User: A tryptophan in a loop stands out at this site on a lipocalin-like domain-containing protein from Chitinophaga. How does the starting nanobody meet it?

Target: MKKLLFSAAVAALFFTACKKDDDNSNKGSFTVNGKTYVTNYGYESIDASEGNGWGDIAFFSDNLTTLNSETYTGTVHYVDLGIDTLIDGATYTYLSSGDASYDKTKNFYYAEVEANMKLVNGSWVSSADEVELYSPNSGTVTVKKSGSDYTVSYNLKYDDNVTVTGSYSGTLSKE

Starting nanobody: DVQLVESGGGLVQPGGSLRLSCAASESLFRYPSMAWYRQGPGEQRELVAVINAFGFTAYADSVKGRFTISRDNAKNMVYLLMSNLRPEDTAVYYCNRPDSTPWGQGTQVTVSS

Reply: That tryptophan, target W124, lies against binder L47, A58 and A60, with each chain numbered sequentially. In the binder's CDR2, F54 rests on the target's strands and F56 on a hydrophobic patch. Every structure and binding verdict here comes from computation, not experiment. Each design is compared with its parent, the best so far.

User: What does T57S in CDR2 do?

Reply: Predicted binding is essentially unchanged, so the parent stays. Serine keeps threonine's side-chain and backbone hydrogen bonds to target S69, suggesting the methyl group adds little.

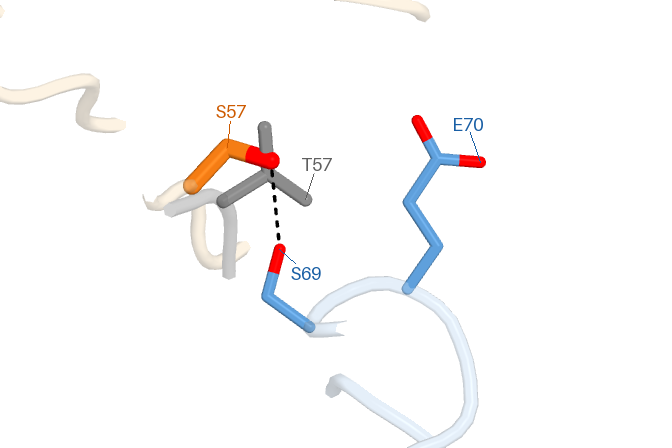
T57S beside target S69 and E70, with the old side chain gray, the new one orange and target residues blue. In every panel, a dashed line is a polar contact in that particular model; only those that persist from model to model count as bonds in the text.

User: And N52K, in the same loop?

Reply: Predicted binding is stronger, and this becomes the parent. Asparagine only grazes target F60. Lysine forms salt bridges with target E112 and E114, hydrogen-bonds to Y78 and lies along Y78 and M117. Its length and positive charge probably suit this acidic spot.

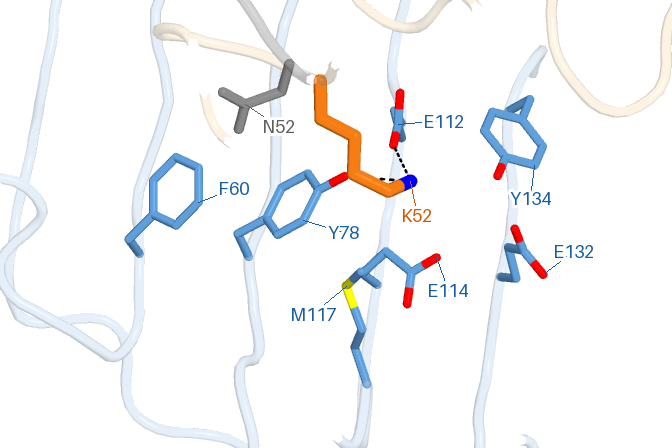
N52K among target Y78, E112, E114 and M117.

User: What about F54L?

Reply: It is predicted to destabilize the complex, so F54 stays. The ring covers target Y43, E44, S45, D56, A58 and E175. With leucine the binder shifts, and the side chain meets target L64, L67 and V76 instead. The flat ring may help seat the loop.

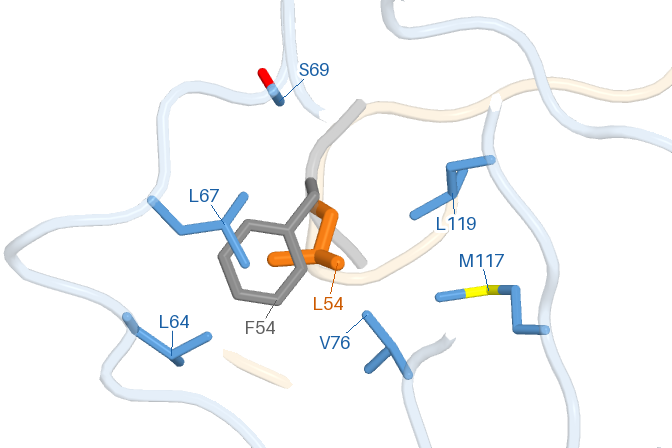
F54L near target L64, L67 and V76, with the old binder overlaid on the new pose.

User: How does T57L fare?

Reply: Predicted affinity holds level, and threonine remains. Leucine keeps the backbone hydrogen bond to target S69 and trades the side-chain one for contact with E70, apparently an even exchange.

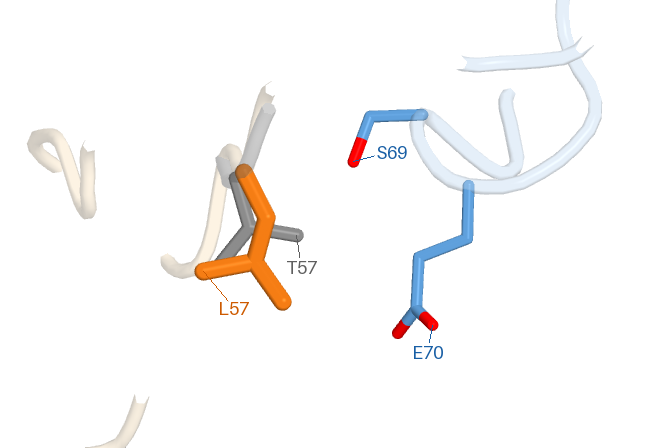
T57L beside target S69 and E70.

User: And P98E, in CDR3?

Reply: There is no clear predicted gain or loss, and the parent stands. Glutamate touches target Y134 as proline does and adds a hydrogen bond to it. Binder K52 loses its hydrogen bond to target Y78, which may cancel the benefit.

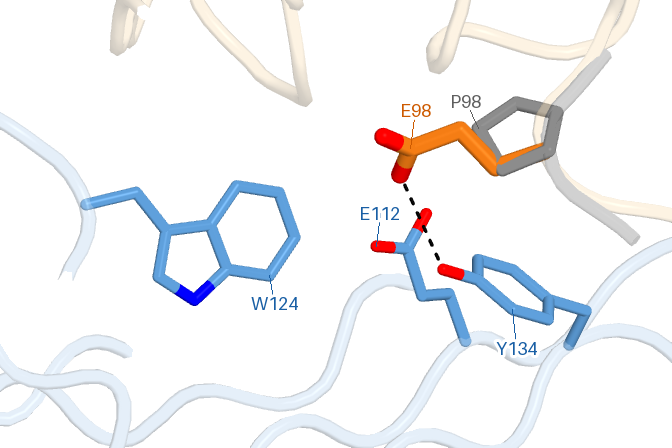
P98E with target E112, W124 and Y134.

User: What happens with R30I, in CDR1?

Reply: Predicted binding is far weaker, so arginine stays. It lies against target W54, S97 and Y109 and forms a salt bridge with D84. Isoleucine makes no lasting contact, and the binder shifts. A branched, nonpolar side chain seems ill suited to this partly polar surface.

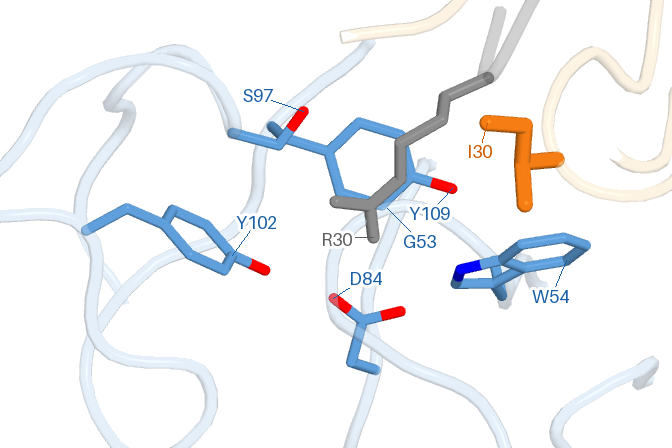
R30I with target W54, D84, S97 and Y109.

User: What about A53Q, in CDR2?

Reply: This is a predicted loss and is dropped. Alanine sits against target D80, whereas glutamine only brushes D56 and D80. Neighbouring binder F54 also loses target Y43 and E44, so the longer side chain may disturb the loop's fit.

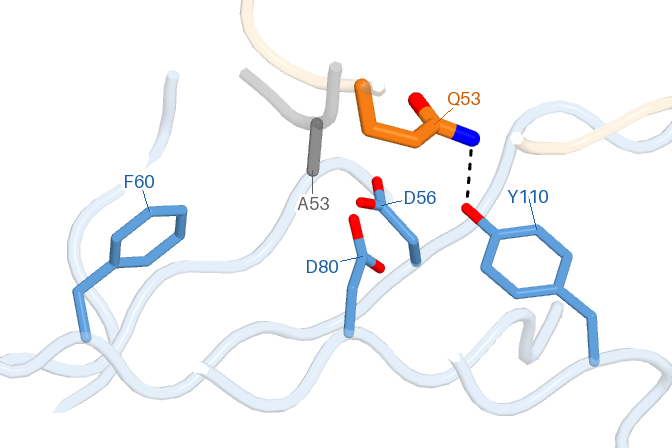
A53Q near target D56 and D80.

User: And F29H, in CDR1?

Reply: Predicted affinity is higher, and H29 joins K52 in the parent. Phenylalanine has no stable partner on the target, while histidine hydrogen-bonds to target E50. A polar ring plausibly makes better use of a position near an acid.

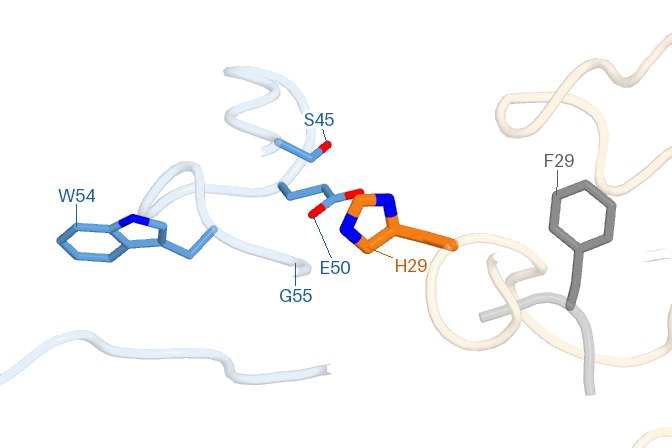
F29H near target E50 and W54, with the old binder overlaid on the new pose.

User: What does F54L do on this parent?

Reply: Predicted binding is again weaker, and F54 is retained. Leucine keeps target Y43 and E175 and reaches F60 and L64, but gives up E44, S45, D56 and A58. Hydrophobic character alone does not seem to replace the ring's shape.

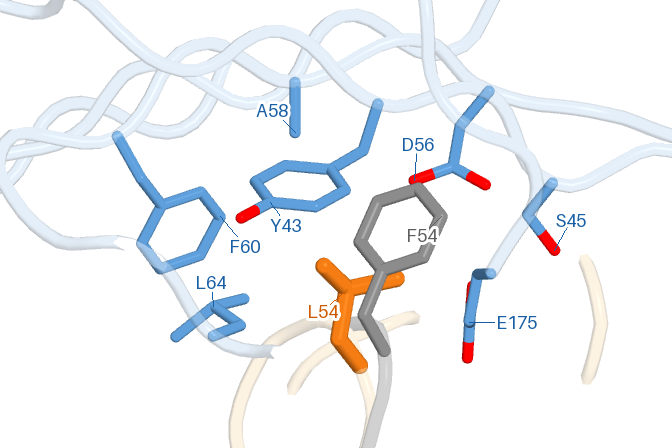
F54L among target Y43, F60, L64 and E175.

User: How about R30D?

Reply: Predicted affinity is about the same, leaving the parent in place. Arginine's packing against target S97 and Y109 gives way to a hydrogen bond with S97. Binder P32 and S33 gain contacts with target E112, while binder K52 loses its salt bridge there. Position 30 apparently does not require a positive charge.

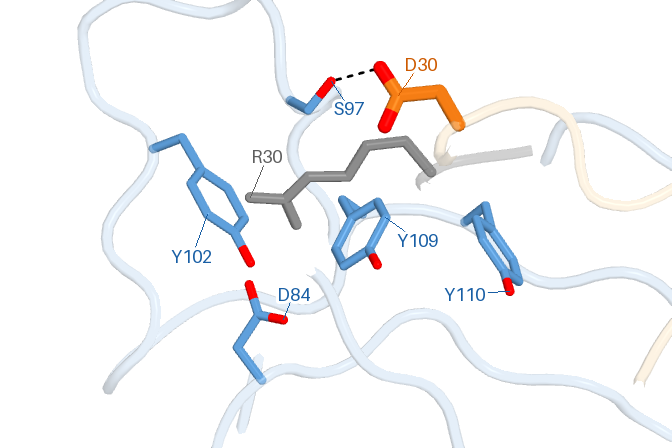
R30D near target S97 and Y109.

User: And R30W?

Reply: Predicted affinity is lower, so the replacement is discarded. Tryptophan keeps target S97 and Y109 and adds W54 and Y102. It touches more of the target, so the contacts do not explain the loss.

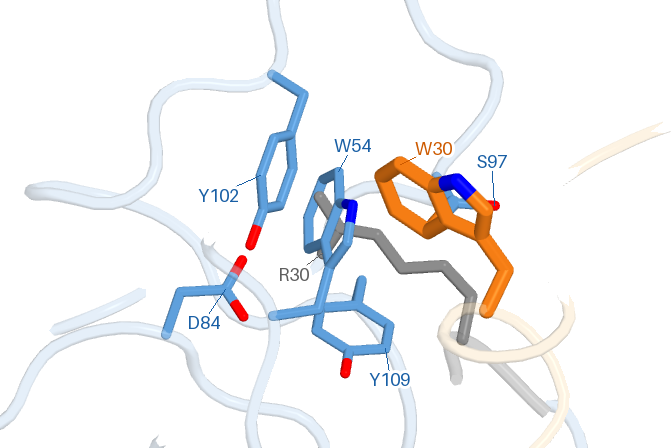
R30W among target W54, S97, Y102 and Y109.

User: What does S33H+F54Y do, across CDR1 and CDR2?

Reply: The pair brings a large predicted loss, and neither is kept. Binder position 33 swaps a hydrogen bond with target E112 for one with Y110. The new tyrosine hydrogen-bonds to target D56 and E175 but leaves Y43, E44 and S45. Binder L47 and Y59 also lose contacts with target W124, though binder T57 gains a backbone bond there. Neither replacement can be blamed alone.

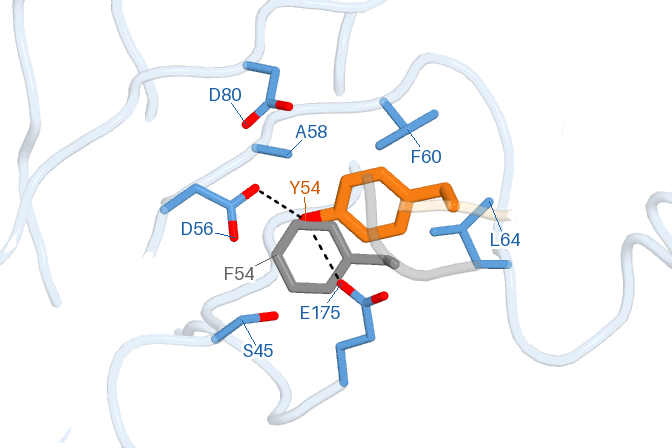
F54Y with target D56, A58, F60, L64 and E175.

User: And A53P+F56L, both in CDR2?

Reply: Together they are predicted to stabilize the complex, and both enter the parent. Alanine only skims target D56 and D80 here, while proline nestles against Y78, D80 and E112. Leucine keeps target M117 but loses phenylalanine's contacts with L67, V76 and L119. Proline's fit and rigidity may outweigh that, but the two effects are not separated.

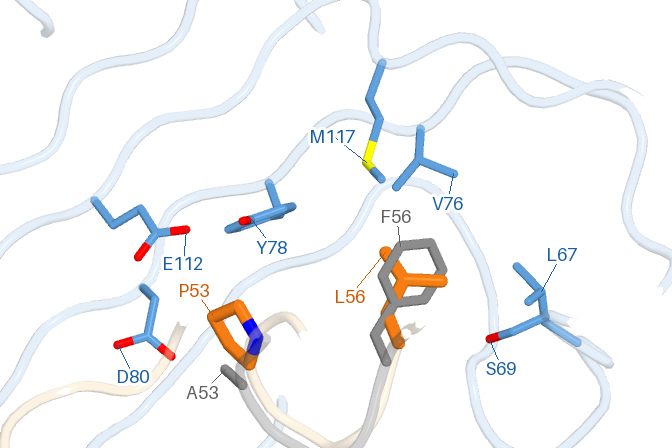
A53P+F56L with target L67, V76, Y78, D80, E112 and M117.

User: What about R30E+L56F?

Reply: Predicted binding is comparable, so the parent is unchanged. Glutamate hydrogen-bonds to target S96 and S97 and keeps Y109, but lacks arginine's contact with W54. Phenylalanine adds target L67 to M117. Both positions look tolerant of these residues, although opposing effects could be cancelling.

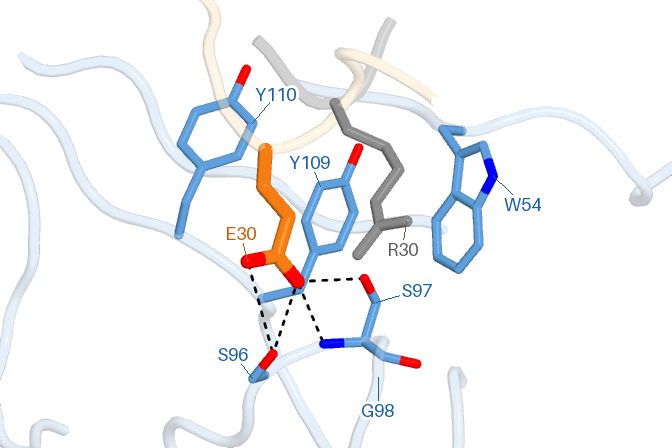
R30E beside target W54, S96, S97 and Y109.

User: And R30G+P53L?

Reply: Predicted affinity is much lower, and the pair is dropped. Glycine loses arginine's hold on target W54, S97 and Y109. Leucine touches target D56 in place of proline's Y78, D80 and E112. Either change could be responsible, and both may make their loops more flexible.

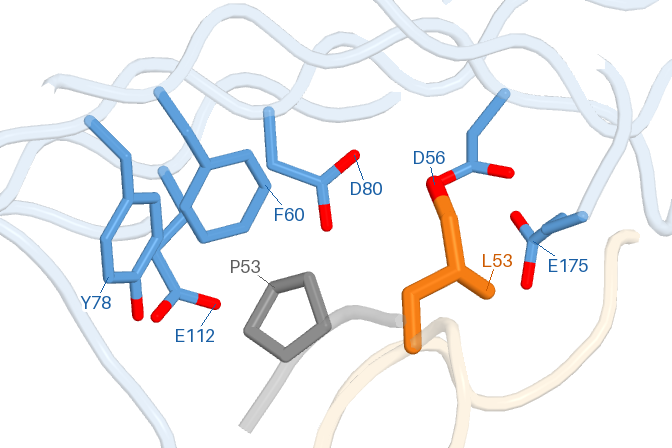
P53L near target D56, Y78, D80 and E112.

User: Which design is best overall?

Reply: It is N52K+F29H+A53P+F56L, with far stronger predicted binding than the start and a confidently modelled interface.

Final nanobody: DVQLVESGGGLVQPGGSLRLSCAASESLHRYPSMAWYRQGPGEQRELVAVIKPFGLTAYADSVKGRFTISRDNAKNMVYLLMSNLRPEDTAVYYCNRPDSTPWGQGTQVTVSS

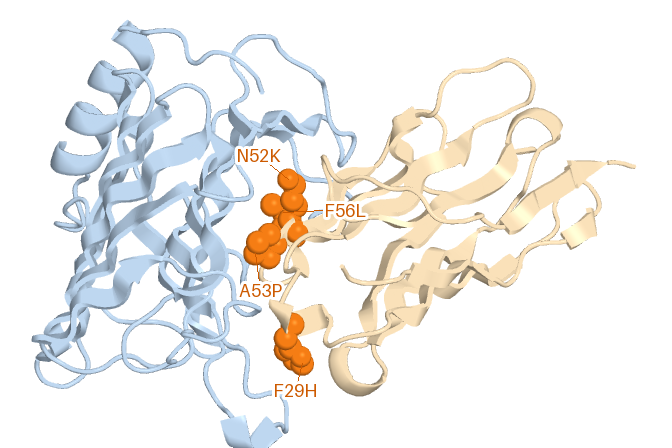
The whole final complex, with the target pale blue, the binder pale orange and side chains that differ from the start as orange spheres.

User: What does this target want from a binder?

Reply: The predictions favor an interface built around CDR2: lysine at 52 reaching target E112 and E114, and phenylalanine at 54 spread across the strands. Binder position 53 seems to prefer a compact residue, with proline favored alongside leucine at 56, where phenylalanine also appears acceptable. Binder L47, V50, A58 and the Y59 backbone hold target W124, though no replacement tests them.

In CDR1, histidine is favored over phenylalanine at 29, although it ends up against target W54 without its hydrogen bond to E50. Binder position 30 does best with a charged side chain of either sign that reaches target S97. Binder positions 57 and 98 tolerate the replacements tried.

The predictions argue against leucine at 54, glutamine at 53, isoleucine or tryptophan at 30, and the pairs S33H+F54Y and R30G+P53L.